Researcher: The surface this binder covers is a patch of beta strands and adjoining loops on Netrin receptor DCC-like, from Amniota.

The target sequence is: MNLKREMNRSKYNSYMQVPGPVENLRAVSTSPTSILITWEPPAYANGPVQGYRLYCTEVATGKEQNIEVDGLSYKLEGLKKFTEYTLRFLAYNRYGPGVSSEDLTVRTLSDVPSVMPQNVSLEVVNSK

The starting design, an 88-residue minibinder, is: SSEEERRRIIRKLLRQVRRLRRAFGDEASPEALAMLRRQAKVLLKHLYRRLSPEHYRRESRRAYRQIDRARTVQEVLDLLERMVSAFQ

Here is the predicted structure of the unmutated complex.
Amino acid sequence: MNLKREMNRSKYNSYMQVPGPVENLRAVSTSPTSILITWEPPAYANGPVQGYRLYCTEVATGKEQNIEVDGLSYKLEGLKKFTEYTLRFLAYNRYGPGVSSEDLTVRTLSDVPSVMPQNVSLEVVNSK
Amino acid sequence: SSEEERRRIIRKLLRQVRRLRRAFGDEASPEALAMLRRQAKVLLKHLYRRLSPEHYRRESRRAYRQIDRARTVQEVLDLLERMVSAFQ
Repeated sequence: MNLKREMNRSKYNSYMQVPGPVENLRAVSTSPTSILITWEPPAYANGPVQGYRLYCTEVATGKEQNIEVDGLSYKLEGLKKFTEYTLRFLAYNRYGPGVSSEDLTVRTLSDVPSVMPQNVSLEVVNSK
Repeated sequence: SSEEERRRIIRKLLRQVRRLRRAFGDEASPEALAMLRRQAKVLLKHLYRRLSPEHYRRESRRAYRQIDRARTVQEVLDLLERMVSAFQ
């Protein structure tokens, strides 16, 4: 009988088990040394999201750090002034890390308020 | 129990409000305010969908209007905390 082959669980093995990408990732430089980041949970997570991981890369040097975060916002501090950073974000669940977001590049503000803002800090990566 | 699950949800949401308050601190820029309003609405959507599903659409629209009327980061944070706390 074909039902005895149901002990072979192969028909369920191909389902996506890790979260999809976070939604609506946004970032803005709020000071010369900080970036404020917001996001929304992935539309598909296949179970509870256990946390998020942020990757922040200083563009000029390639130096990368990663930070585990929770919630819907995070303030990244201790950054260099007037410096480009690339942000990448993922959720993870019990099965592992999810699909990474697309890169988001933000430049921190300069020290000097008299300089016209480098107003590229808010990039909309999606427009629905 | 259903009441225990309700308390757990409220506690989680209040923790999220505290994280928003820590992240946004004393920011005063228009960009920070806009970001916070968006995040507040996401939290409120979860609040009403979980704790007031019969009135979710009406309650969330009313709440969003109040969030949009708040003029500072601090006002949004205080309003958001009050709205979540009202379910305790």

Modeller: The binder meets that patch with helix 1, helix 2 and the loop between them. All structures and outcomes here are computed predictions, not measurements. Each trial mutates the incumbent, the best design so far, and is compared with it.

Researcher: Does R38F/L43F show enhanced affinity over the starting design?

Modeller: Both are in helix 2. Binder R38 rests against the like-charged target R26, while L43 has no steady partner. Predicted affinity is greatly diminished. No reliable bound arrangement emerges, so contacts cannot show which mutation is responsible.

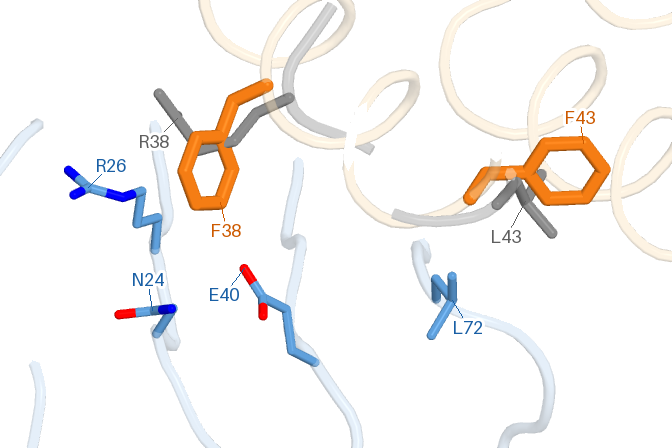
R38F/L43F laid onto the incumbent's pose, with old side chains gray, new ones orange, and target N24, R26, E40 and L72 blue. Only one of the repeated predictions is pictured each time, with dashes for its possible hydrogen bonds; the description keeps to bonds found in a majority of the models.

Researcher: How is binding affected by E27R/V42I?

Modeller: E27, in the binder's loop, hydrogen-bonds to target T30 and forms a salt bridge with K75. V42, in helix 2, touches target E40 and L72. Predicted binding suffers badly, and the binder's placement becomes uncertain. Reversing the charge beside target K75 is a plausible cause, though this pair cannot establish it.

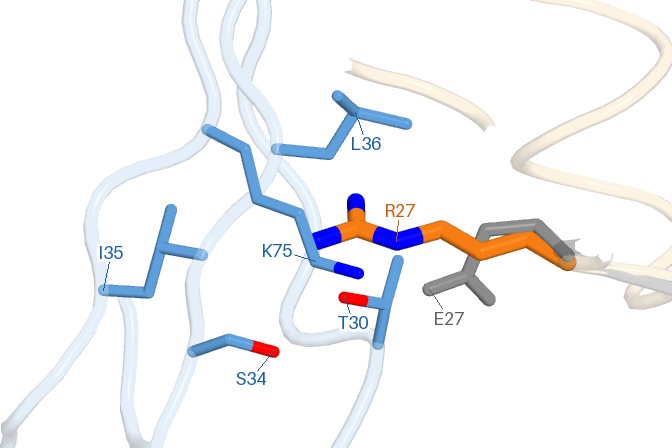
E27R laid onto the incumbent's pose, with target T30, S34, I35, L36 and K75.

Researcher: Summarise the binding consequence of L20A.

Modeller: L20, in helix 1, only grazes target S73. Modelled binding is essentially unaltered, so the starting design stays. Alanine grazes the same serine, and binder V42 loses contact with target L72. The leucine apparently contributes little.

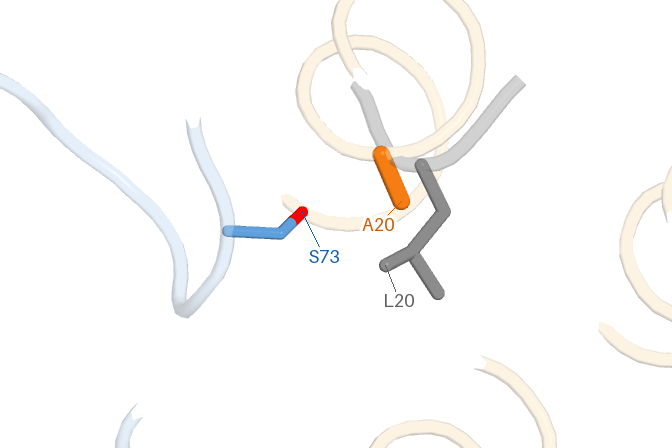
L20A beside target S73.

Researcher: What's the verdict on F24A/V42I?

Modeller: F24, in helix 1, lies against target L36 and T38, and binder V42 against target E40 and L72. Unfavorable: much weaker predicted binding, with no dependable pose. Losing the ring could remove hydrophobic packing, but the two mutations are confounded here.

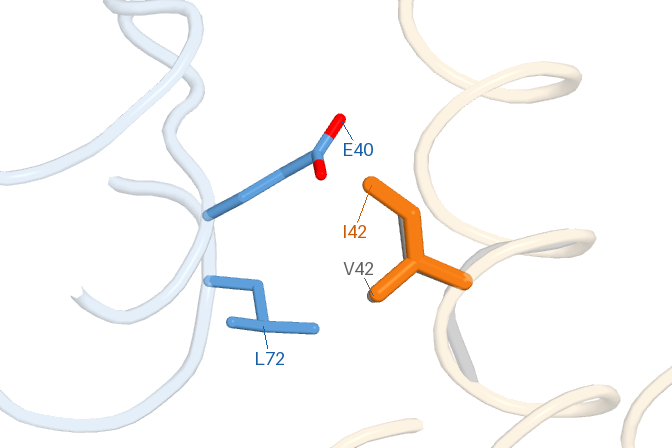
V42I laid onto the incumbent's pose, with target E40 and L72.

Researcher: Does M35N/R38K make the binder stick better?

Modeller: In helix 2, M35 spans target R26, V28, L36 and T38, and R38 also meets that arginine. No, binding is predicted to be far worse, and the complex is unresolved. Short, polar asparagine may be unable to cover the strands as methionine does, although the lysine could also matter.

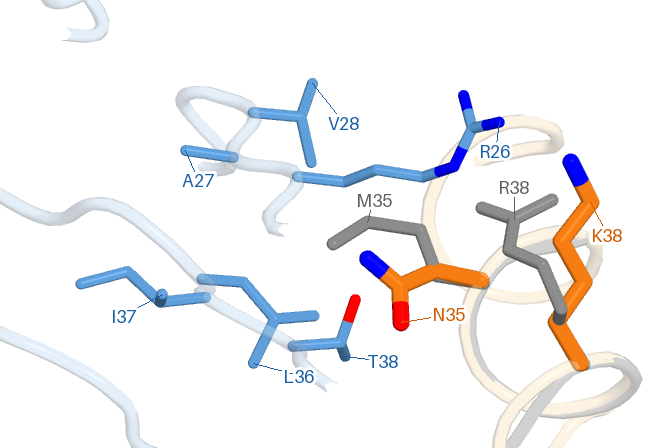
M35N/R38K laid onto the incumbent's pose, with target R26, V28, L36 and T38.

Researcher: Does F24A alone enhance affinity over the incumbent?

Modeller: It removes the ring that covers target L36 and T38. No, expected affinity is sharply diminished, with no convincing docking. This mutation is damaging even without V42I, probably because a methyl group cannot replace the ring's nonpolar surface.

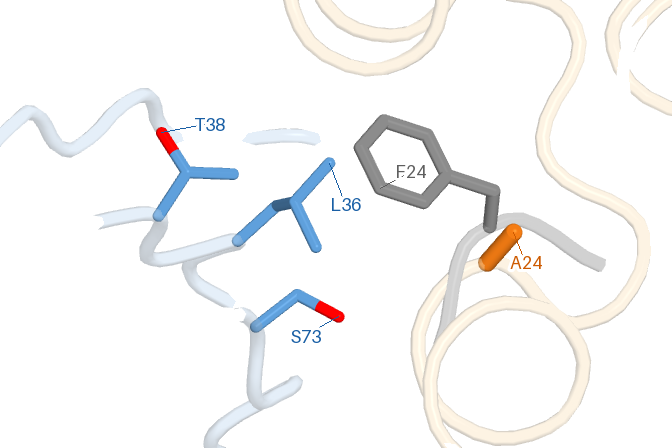
F24A with target L36, T38 and S73.

Researcher: How does L43M affect binding?

Modeller: L43, in helix 2, makes no lasting contact with the target. The predicted effect is negative, and the pose becomes uncertain. The contacts don't explain this loss.

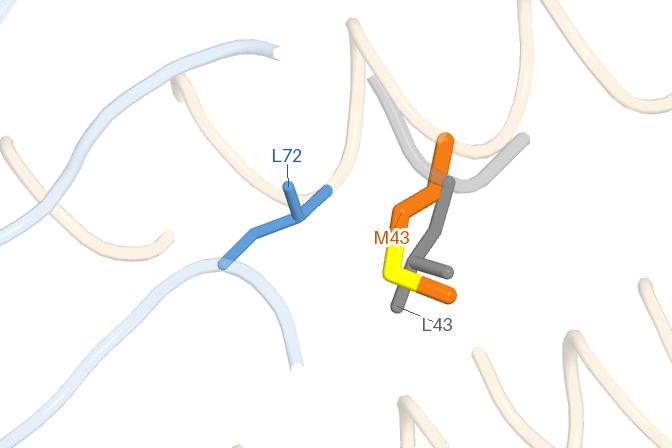
L43M with target L72.

Researcher: Sum up the consequence of E27R by itself.

Modeller: The loop glutamate engages target T30 and pairs with K75. Computed binding is greatly reduced, with no settled placement. Arginine may be repelled by that lysine or fit poorly beside it. Both mutations paired with V42I are therefore harmful alone, leaving its own effect unknown.

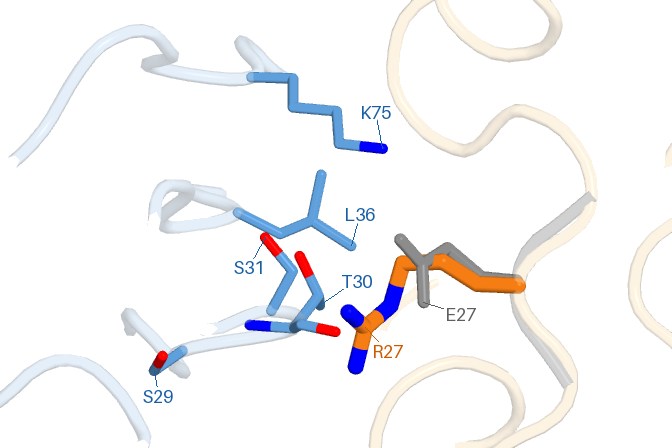
E27R laid onto the incumbent's pose, with target S29, T30, S31, L36 and K75.

Researcher: What's the binding verdict on R19K/R22K?

Modeller: Both sit in helix 1, where R19 leans on target D70 and R22 has no consistent partner. Favorable: stronger predicted binding, making this the incumbent. Binder K19 keeps the contact with D70 and adds a salt bridge, K22 stays unengaged, and V42 loses target L72. The new charge pair may explain the gain, but neither mutation is isolated.

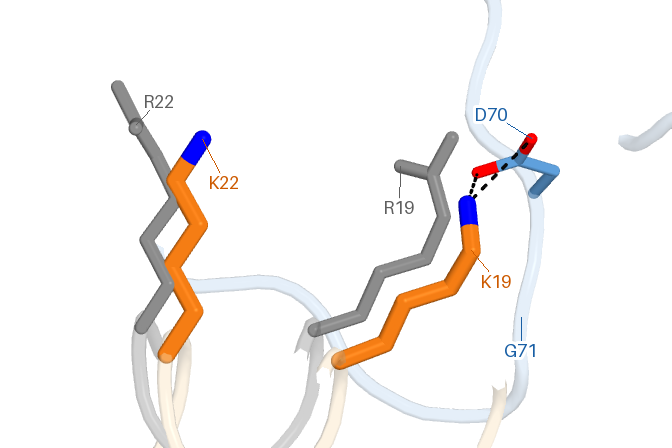
R19K/R22K with target D70 and G71.

Researcher: Would A23I/M35G help that design hold the target better?

Modeller: A23, in helix 1, sits against target S73 and Y74, while binder M35 covers target R26, V28, L36 and T38. No, modelled binding is far worse, and no trustworthy pose appears. Glycine removes the methionine's packing and can destabilise a helix, while branched isoleucine might crowd its site. Either could be responsible.

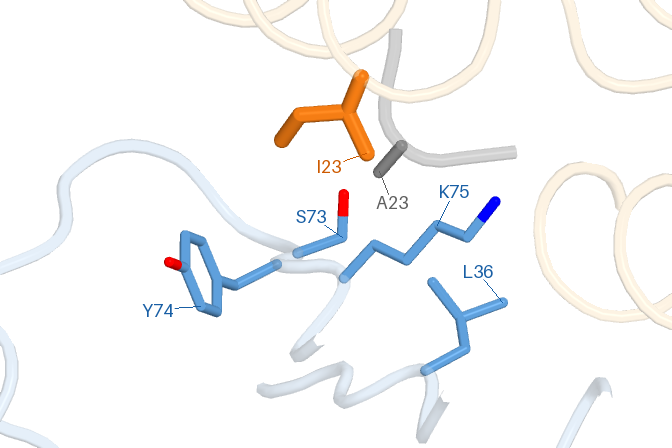
A23I with target L36, S73, Y74 and K75.

Researcher: Does F24M/E27Y show higher affinity than the incumbent?

Modeller: Binder F24 contacts target L36 and T38, and binder E27 contacts target T30 and K75. No, predicted affinity is diminished. The pose shifts, with M24 just brushing target L36 and Y27 lying against target T30, L109 and P113.

Binder Q16 and L20 now press on target G71 and S73 respectively, and A23 trades its packing against target S73 and Y74 for a backbone hydrogen bond to K75. The new contacts apparently don't repay those lost.

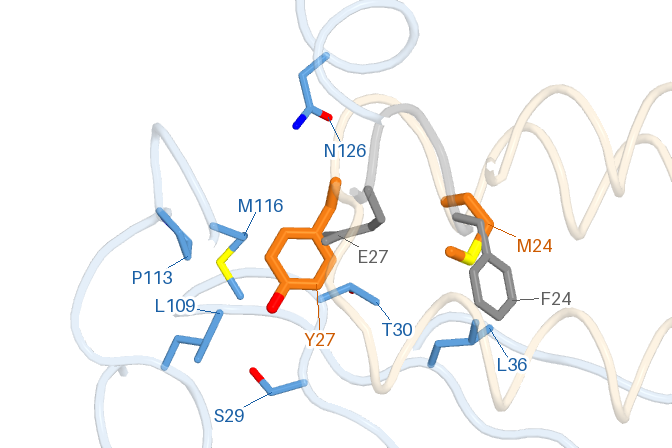
F24M/E27Y, the old binder laid onto the new pose, with target residues including T30, L36, L109 and P113.

Researcher: How is binding affected by F24W/M35Q?

Modeller: Binder F24 and M35 share target L36 and T38, and the methionine also reaches R26 and V28. The predicted effect is strongly negative, with no well-defined complex. Tryptophan may be too bulky, or glutamine too polar, for this largely nonpolar spot.

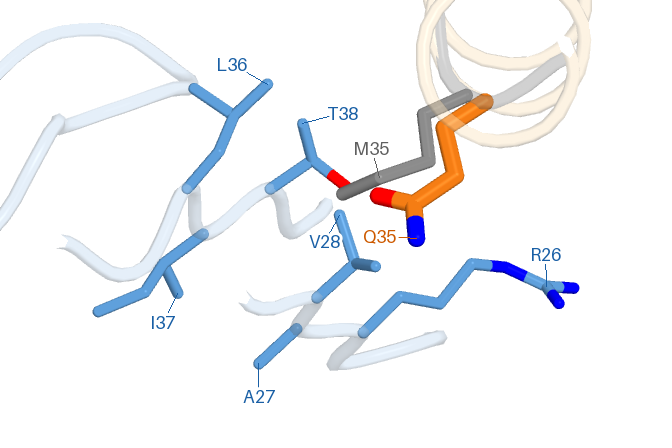
M35Q laid onto the incumbent's pose, with target R26, V28, L36 and T38.

Researcher: Summarise what E27Q/E31F does to binding.

Modeller: Binder E27 has its hydrogen bond to target T30 and salt bridge with K75, while E31, in helix 2, scarcely reaches target V28. Predicted binding is about the same, so neither mutation is kept.

Q27 still touches T30 but loses both polar links, and F31 settles against V28. Binder R38 gains a salt bridge with target E40, and V42 regains target L72. Either gains offset losses, or the glutamate's links are dispensable.

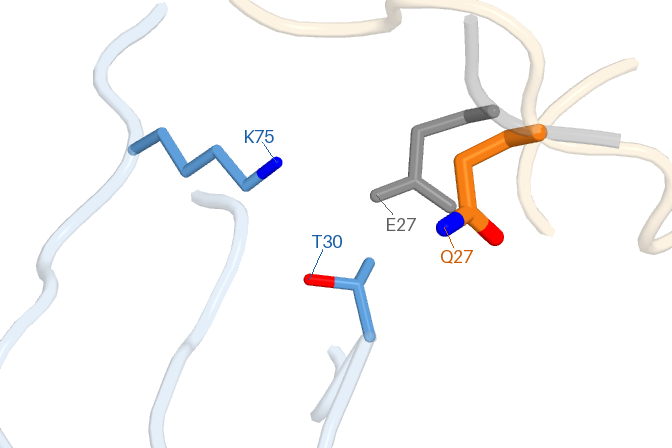
E27Q with target T30 and K75.

Researcher: What's the verdict on L20F?

Modeller: This helix 1 leucine makes only glancing contact with target S73. Favorable: binding is predicted to strengthen, and F20 joins K19 and K22 in the incumbent. The ring lies across target L72 and S73, probably filling space that leucine leaves open. That would also explain why trimming leucine to alanine matters so little.

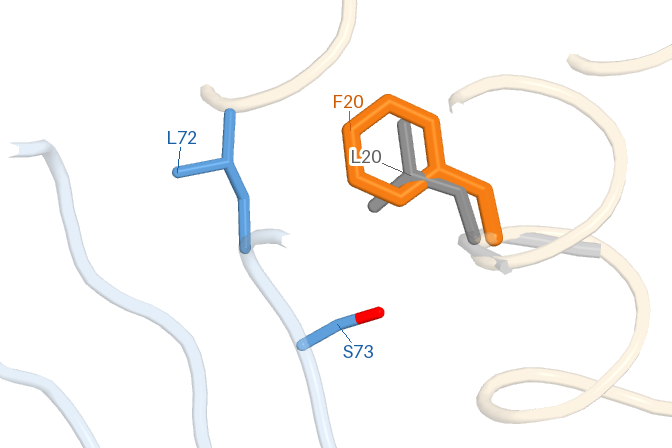
L20F with target L72 and S73.

Researcher: Does K19R/F20Y make it stick better?

Modeller: Binder K19 pairs with target D70, and F20 covers target L72 and S73. No, expected binding is worse. Arginine still forms the salt bridge and tyrosine touches the same residues as phenylalanine, so the contacts offer no clear explanation.

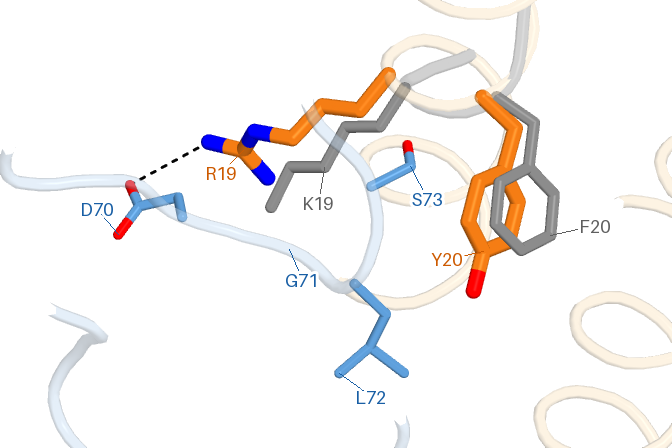
K19R/F20Y with target D70, G71, L72 and S73.

Researcher: Does F20G enhance affinity over the incumbent?

Modeller: It takes away the ring resting on target L72 and S73. No, computed affinity is greatly diminished. Glycine hardly reaches S73 and leaves L72 untouched. Lost packing is the likely cause, perhaps compounded by a more flexible helix 1.

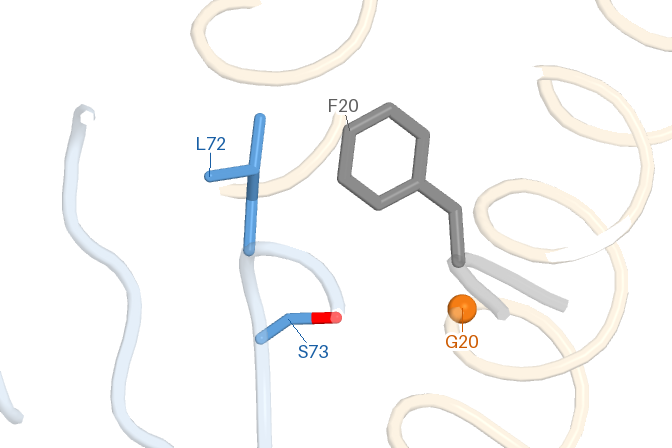
F20G with target L72 and S73.

Researcher: How is binding affected by A23D?

Modeller: The small helix 1 alanine sits against target S73 and Y74. The predicted effect is strongly positive, and this becomes the incumbent. D23 hydrogen-bonds to target S73 and the backbone of Y74, and nestles against both and K75. Binder K19 exchanges its salt bridge with target D70 for a hydrogen bond to the backbone of S73. Aspartate probably satisfies polar groups that alanine cannot, and the nearby target lysine may suit its charge.

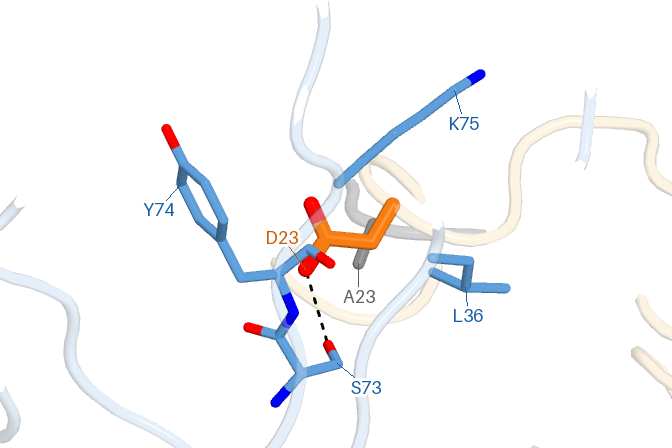
A23D with target L36, S73, Y74 and K75.

Researcher: Which design is best overall?

Modeller: The one carrying R19K/L20F/R22K/A23D. It is predicted to bind far better than the start, with a confidently modelled interface.

Its sequence is: SSEEERRRIIRKLLRQVRKFRKDFGDEASPEALAMLRRQAKVLLKHLYRRLSPEHYRRESRRAYRQIDRARTVQEVLDLLERMVSAFQ

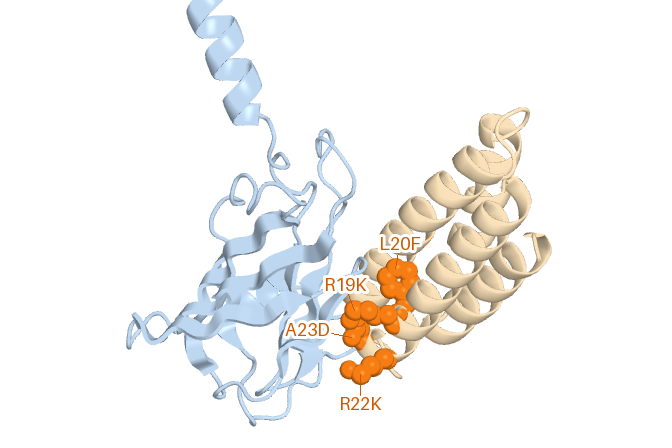
The whole final complex, target pale blue and binder pale orange, with the side chains of R19K/L20F/R22K/A23D as orange spheres.

Researcher: What does this target want from a binder?

Modeller: Along target G71 to K75, the predictions favor phenylalanine at binder position 20 and a short hydrogen-bond acceptor, aspartate, at 23, each supported by a single mutation. Binder Q16, K19 and Q39 add hydrogen bonds to the target's backbone, though the preference for lysine at 19 rests on paired mutations.

Over target L36 and T38, they favor nonpolar bulk: phenylalanine at binder position 24 and probably methionine at 35, which is only ever changed alongside another residue. Binder E27 against target T30, R38 against R26, and V42 against E40 and L72 complete the interface. Glutamine appears tolerable at 27, at least with E31F.

In the binder, the predictions argue against arginine at 27, alanine at 24, glycine at 20 and methionine at 43, and, less certainly, against glycine or polar side chains at 35.